# Substitutions in a minibinder against diphthine--ammonia ligase

The target was diphthine--ammonia ligase.

Target sequence: MSLAGVPALASWSGGKDSCLALWRAVRAGVKPVALLTMLDEGGERSRSHGVRPEVLALQAEALGLPQRLGRASWSGYREVFVAQLRAAAADGCQAAVFGDIDLDAHREWEEQVCAEAGLQAILPLWQEARAELAREFVAAGFVARIVMVNTKLIDEKWLGRVFDAALIDEMLAEGVDPCGEAGEFHTLVVDGPLFNKPLSLRDGDVAKLGEYRALDLLPA

Starting minibinder: MMTREERWKEAIEQAIEAHDRGDDEEVIEILVDNGADGVMIDYIFWKLEHDLEALERFVESFLR

Predicted structure:
């Protein structure tokens, strides 16, 4: 079935995988209608990447897409997510795009919540080789930085690095998954295809958030 | 050095014990410390309540 013209919500972390998924979906003819990001209960940071909503707003502006934000506790996460999907469906959305690669629990969850809202789940990266996807992202011209590292899983030395071909090679040489699919690290995309212009950001402090270390990125 | 499978197997065992004590905050902490996002947390809580035998198969999804 052709995806051409299908209006879709993009599940948006602001990182490389959600961005690459959106890019592949757009190239297949999907019409993104908004970016959906889940924030903590206070609305201060994204749940997945610890990114400030004003930075995500700069991404949305650069992509020319509306931003939708859901606030949730961990226990309320699904309910808020489904409510966002239902609101998009009521506005004519037919699908949601997700950047998951090979975690069956994520796909199963996403297909279930989409079905509850009457939407199709689209996973453009599903079951592709992780290293190949990381290289495609860089080769496509996207520019990203590592903004969060789980120090229980990998060394914090990666924090703040530009996600380029050299970084991918270094990670692979040390046995680190360059996609960070199990939550080892997270990226923030600041430029590339789909962006009208690069984001204007400045580095803030490095924060300790439990086992995580996060580079706080701020609008310049 | 622990493999990803060994790490998640241990995390799941700890989460089961915390859940049996009714300590849902500890379950969340264990999962977040091991890289779980909101999707994963919701999925694991559902399995803890409805299908404990399936949690071992969950661990294998991190091996791909």

All structures and effects on binding described here were computed predictions, not measurements.

## Round 1: R4Y

Next to the starting design, the R4Y variant was predicted to bind about equally well. In binder helix 1, R4 had rested against target A182, near the like charge of target R130. Tyrosine kept the packing and removed the charge, so that repulsion apparently cost little. The start remained the working design.

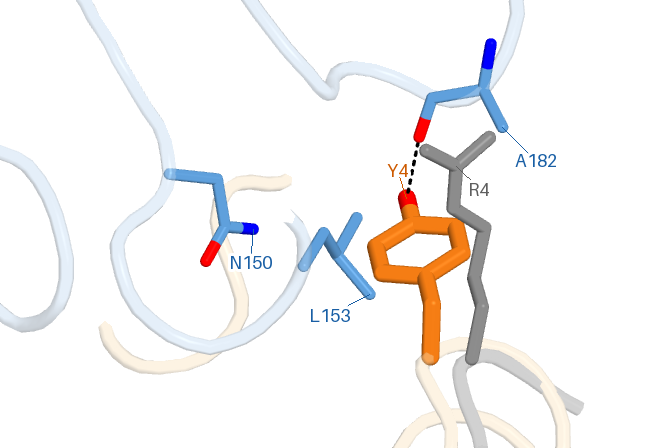
R4Y near target N150, L153 and A182, with the old binder laid onto the new pose (old side chain gray, new orange, target residues blue). The close-ups each come from a single predicted structure, whose polar contacts are dashed; a bond that most other predictions lack is treated as absent in the text.

## Round 2: Y43H+R64D

The Y43H+R64D variant was expected to bind far less strongly and was dropped. It could not be placed reliably on the target. In binder helix 3, Y43 had packed against target A105 and E108 and hydrogen-bonded to the latter, which the shorter histidine might not reach. The loop substitution R64D may also have brought a negative charge near target D102.

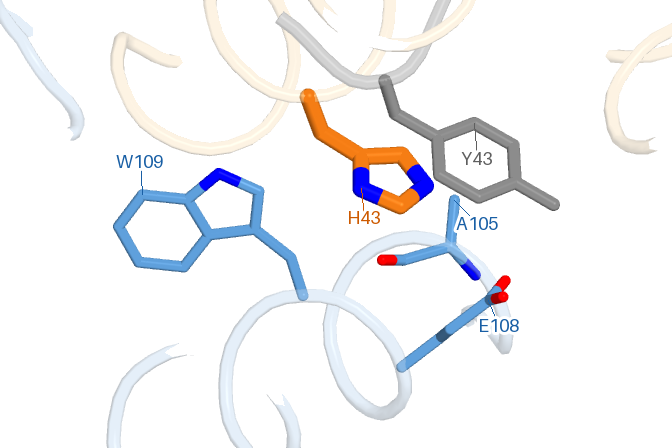
Y43H with target A105, E108 and W109.

## Round 3: I41V+R64Y

In essence, I41V+R64Y left predicted binding as it was, and the working design stayed the same. Valine, smaller but still hydrophobic, preserved the packing of binder helix 3 against target W74. The terminal tyrosine found no stable partner, and binder F58 and F62 lost contact with target A105 and L103, respectively, at no evident net cost.

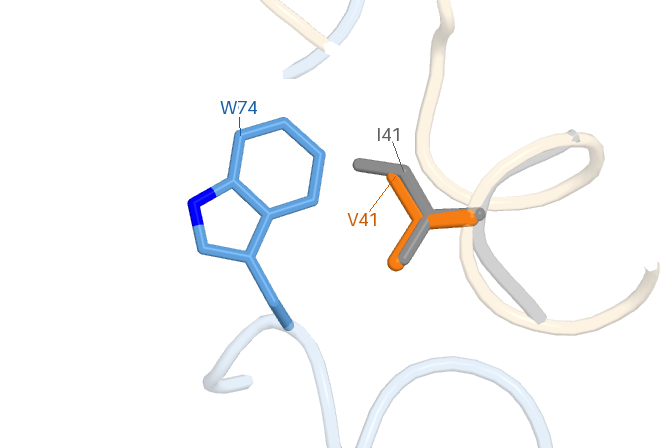
I41V beside target W74.

## Round 4: G35V+M40Y

G35V+M40Y made predicted binding far weaker and was rejected. No dependable binding mode emerged. Binder loop residue G35 had lain close to target N150, A182, G183 and Y212, while M40 in helix 3 had packed on target A105. Valine may have strained or crowded the loop, or a rigid ring may have fitted poorly in place of flexible methionine; the effects were not separated.

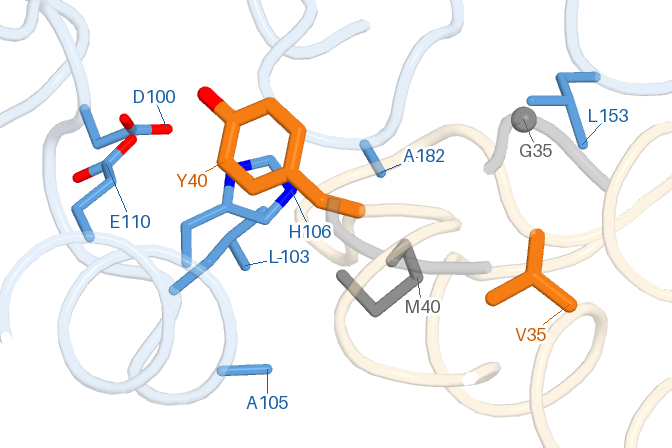
G35V+M40Y laid onto the earlier design's pose, with target D100, L103, A105, H106, E110, L153 and A182.

## Round 5: D37A+S61F

For D37A+S61F, the computed verdict was strongly unfavorable, and the pair was discarded. The binder's position became uncertain. Alanine could not supply the hydrogen bond from binder loop residue D37 to target H106. In helix 4, phenylalanine added hydrophobic bulk where S61 had grazed the acidic target residues D102 and D104. Either change could have been responsible.

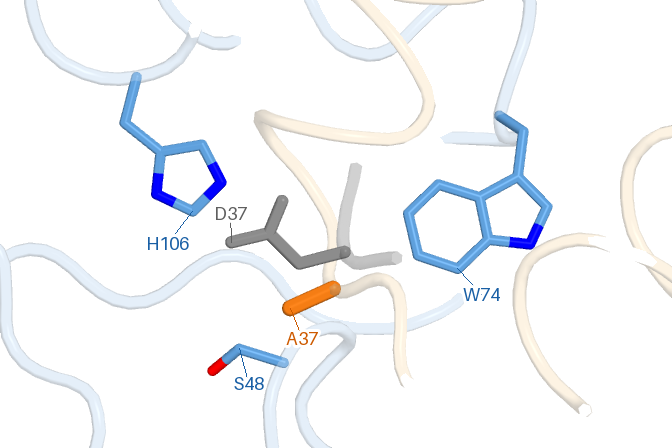
D37A with target S48, W74 and H106.

## Round 6: D33S+R64E

Compared with the working design, D33S+R64E was modelled as binding about equally well and was not adopted. In binder helix 2, serine kept the backbone hydrogen bond to target N150 but lost both the packing and the charge repulsion with target E211, perhaps an even trade. The terminal glutamate made no lasting target contact.

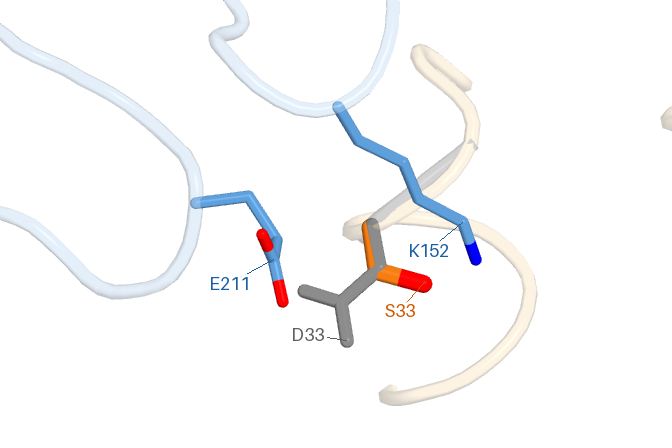
D33S near target K152 and E211.

## Round 7: G38A

The G38A variant was predicted to bind more strongly and became the working design. In binder helix 3, glycine had only skimmed target W74 and Y77, whereas alanine packed against Y77. Its methyl group plausibly filled a small gap beside the aromatic ring, and alanine's greater preference for helices may also have helped.

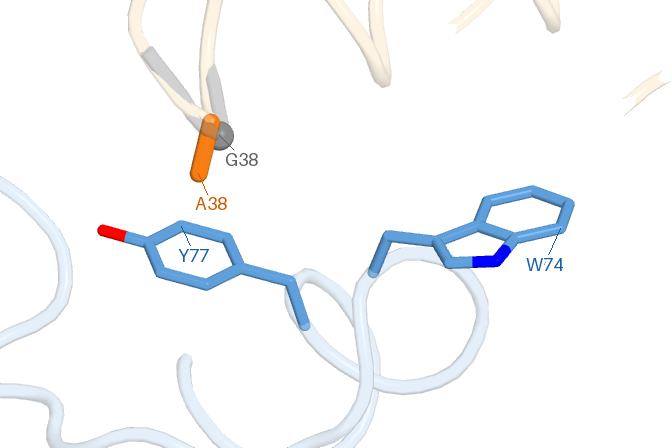
G38A beside target W74 and Y77.

## Round 8: R7Y+D33T

The effect of R7Y+D33T was to reduce predicted binding, so it was set aside. In binder helix 1, tyrosine retained arginine's packing on target L153 and added packing on K152 and a hydrogen bond to N150. Binder M1 also reached target L153 and I154. However, the backbone hydrogen bonds from binder positions 33 and 32 to target N150 and Y212 disappeared, a loss that may have outweighed these gains.

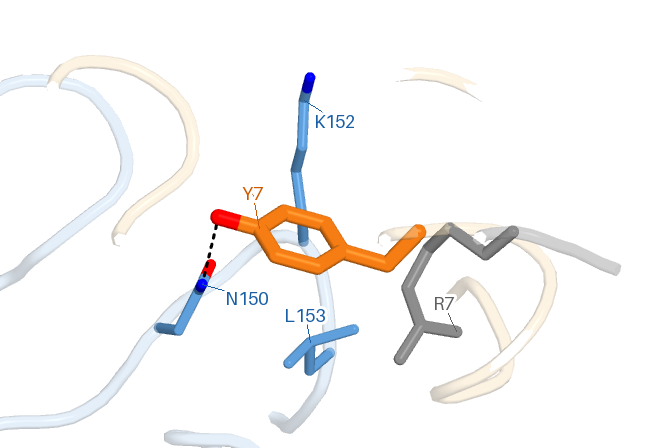
R7Y with target N150, K152 and L153.

## Round 9: R7F+D42M

R7F+D42M made modelled binding much weaker and was rejected. The complex was too uncertain to interpret. In binder helix 3, D42 had packed against target R78 and W109 and hydrogen-bonded to W109. Methionine offered neither a comparable acceptor nor a charge complementary to the arginine. This was a plausible cause, although replacing binder R7 beside target L153 could have contributed.

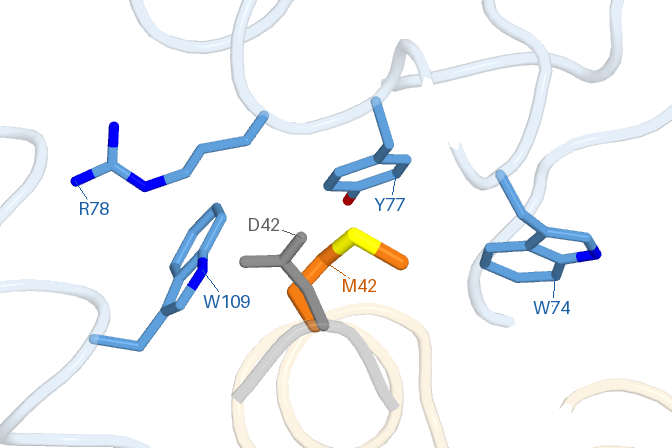
D42M among target W74, Y77, R78 and W109.

## Round 10: N34D

For N34D, the predicted verdict was unfavorable, and asparagine was retained. This residue of binder helix 2 had made only glancing target contacts. Aspartate formed a salt bridge with target K152, and binder Y43 gained packing on target E108. Yet binder D33 lost its backbone hydrogen bond to target N150 and its packing on E211, suggesting that the new charge pair displaced a more useful arrangement.

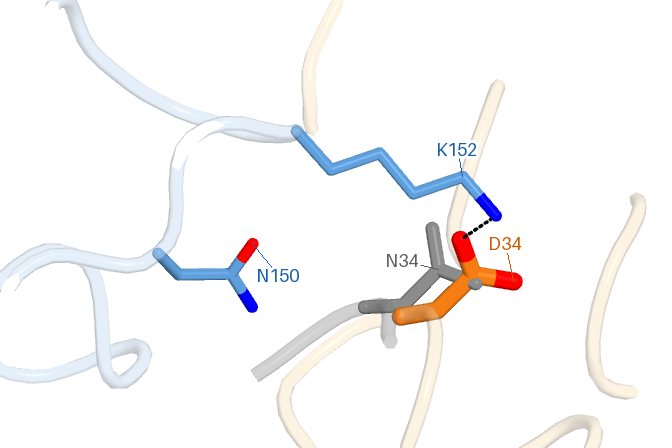
N34D with target N150 and K152.

## Round 11: R4K+D33E

Beside the working design, R4K+D33E was computed to bind about as well and was not kept. Binder K4 preserved arginine's salt bridge with target E184 and added packing on A182. Binder E33 reached target K152 while keeping the backbone bond to N150, and binder Y43 gained packing on target E108. Repulsions from target R130 and E211 persisted, and the added contacts brought no clear benefit.

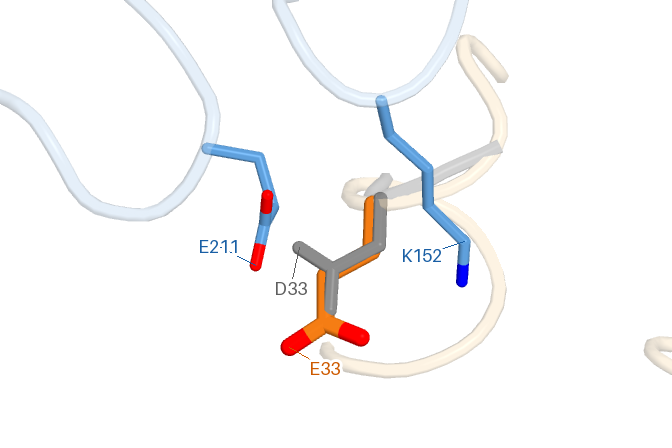
D33E with target K152 and E211.

## Round 12: M40L+F58L

The M40L+F58L variant was expected to bind more strongly, and both substitutions joined the working design. Binder M40 in helix 3 and F58 in helix 4 had packed on target A105; the leucines only brushed it and its neighbors. Binder Y43 gained packing on target E108, but that had also occurred in variants that did not improve. The contacts therefore did not explain the gain.

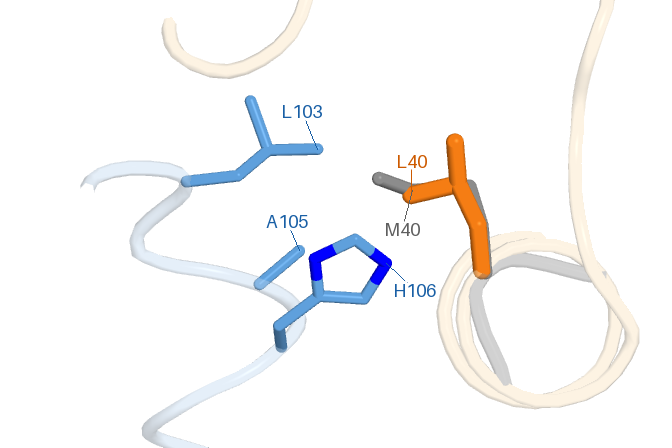
M40L near target L103, A105 and H106.

## Round 13: I16K+L63A

What I16K+L63A did was boost predicted binding greatly, and the pair was carried forward. Neither binder position, in helices 1 and 4 respectively, held a steady target contact before or after. Replacing large hydrophobic side chains with helix-compatible lysine and alanine may have favored the binder's own fold, but the contacts offered no explanation.

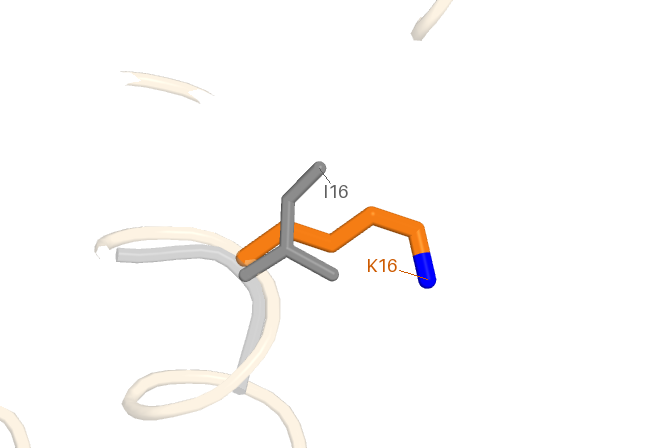
I16K, with no target residue close enough to be drawn.

## Round 14: R4Y+N34S

R4Y+N34S made predicted binding weaker and was dropped. Binder R4 by now formed salt bridges with target D177 and E184, whereas tyrosine only packed against and hydrogen-bonded to E184. Binder S34 kept the same faint contacts as asparagine. Losing salt bridges that were absent in round 1 could explain why R4Y had been tolerated then, although N34S may have shared the cost.

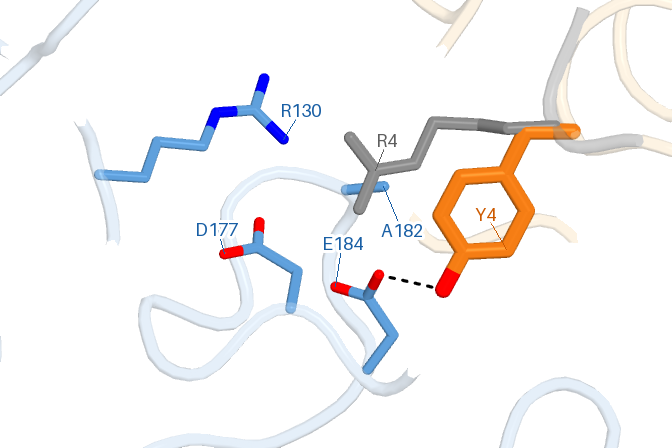
R4Y with target R130, D177, A182 and E184.

## Round 15: R7P+D37A

The modelled verdict on R7P+D37A was strongly unfavorable, leaving the working design unchanged. No trustworthy placement was obtained. Proline may have disrupted binder helix 1 where R7 met target L153, while alanine again removed the group that hydrogen-bonded to target H106. Both pairs containing D37A fared very poorly, which implicated it without isolating it.

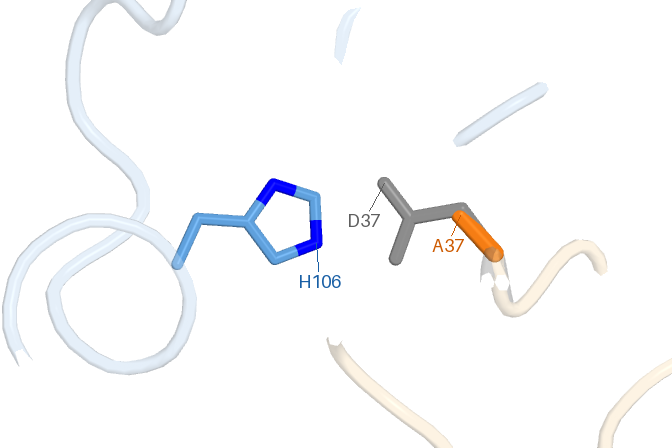
D37A beside target H106.

## Round 16: S61E

Relative to the working design, S61E was predicted to bind about equally well and was not adopted. In binder helix 4, serine had scarcely reached target L103. Glutamate packed on target L103 and D104 and hydrogen-bonded to the D104 backbone, but repulsion between the two acids may have offset this. Elsewhere, binder L40 gained packing on target H106, and binder R4 lost packing on target A182.

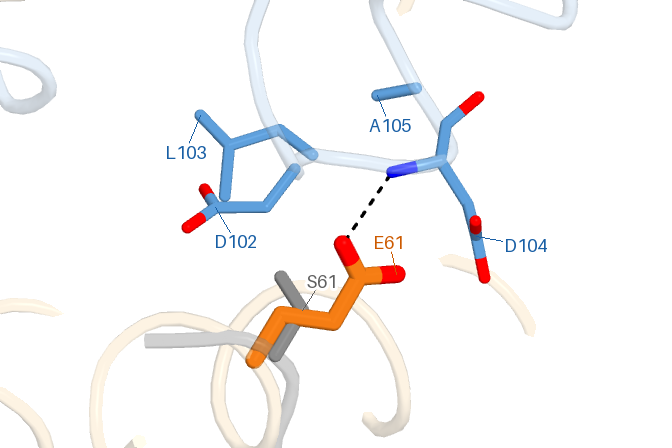
S61E with target D102, L103, D104 and A105.

## The resulting design and the target's preferences

The best design carried I16K+G38A+M40L+F58L+L63A. It was predicted to bind far better than the start, with a confidently modelled interface.

Final sequence: MMTREERWKEAIEQAKEAHDRGDDEEVIEILVDNGADAVLIDYIFWKLEHDLEALERLVESFAR

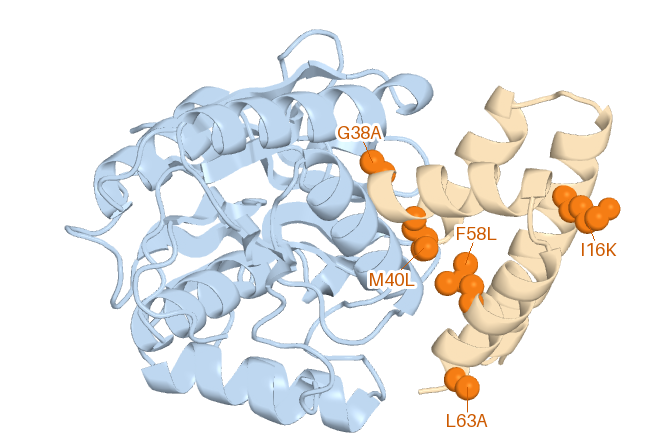
The final complex, with the target pale blue, the binder pale orange and side chains that differ from the start as orange spheres.

The predictions favored compact hydrophobic side chains against the target's aromatic residues: binder I28, V32 and I41 on target W74, alanine rather than glycine at binder position 38 against target Y77, and binder V39 on target H106 and W109. Around these, they appeared to favor binder D37, D42 and Y43 as hydrogen-bond partners for target H106, W109 and E108, respectively, and a positive residue at binder position 4 near target D177 and E184. These polar preferences were inferred from paired substitutions. Leucines at binder positions 40 and 58, and K16 with A63 away from the interface, were likewise favored only as pairs.

The predictions argued against disturbing the backbone hydrogen bonds from binder positions 32 and 33 to target Y212 and N150, even in exchange for new side-chain contacts. More tentatively, they disfavored replacing binder G35, introducing aromatic rings at positions 40 or 61, and placing proline at position 7.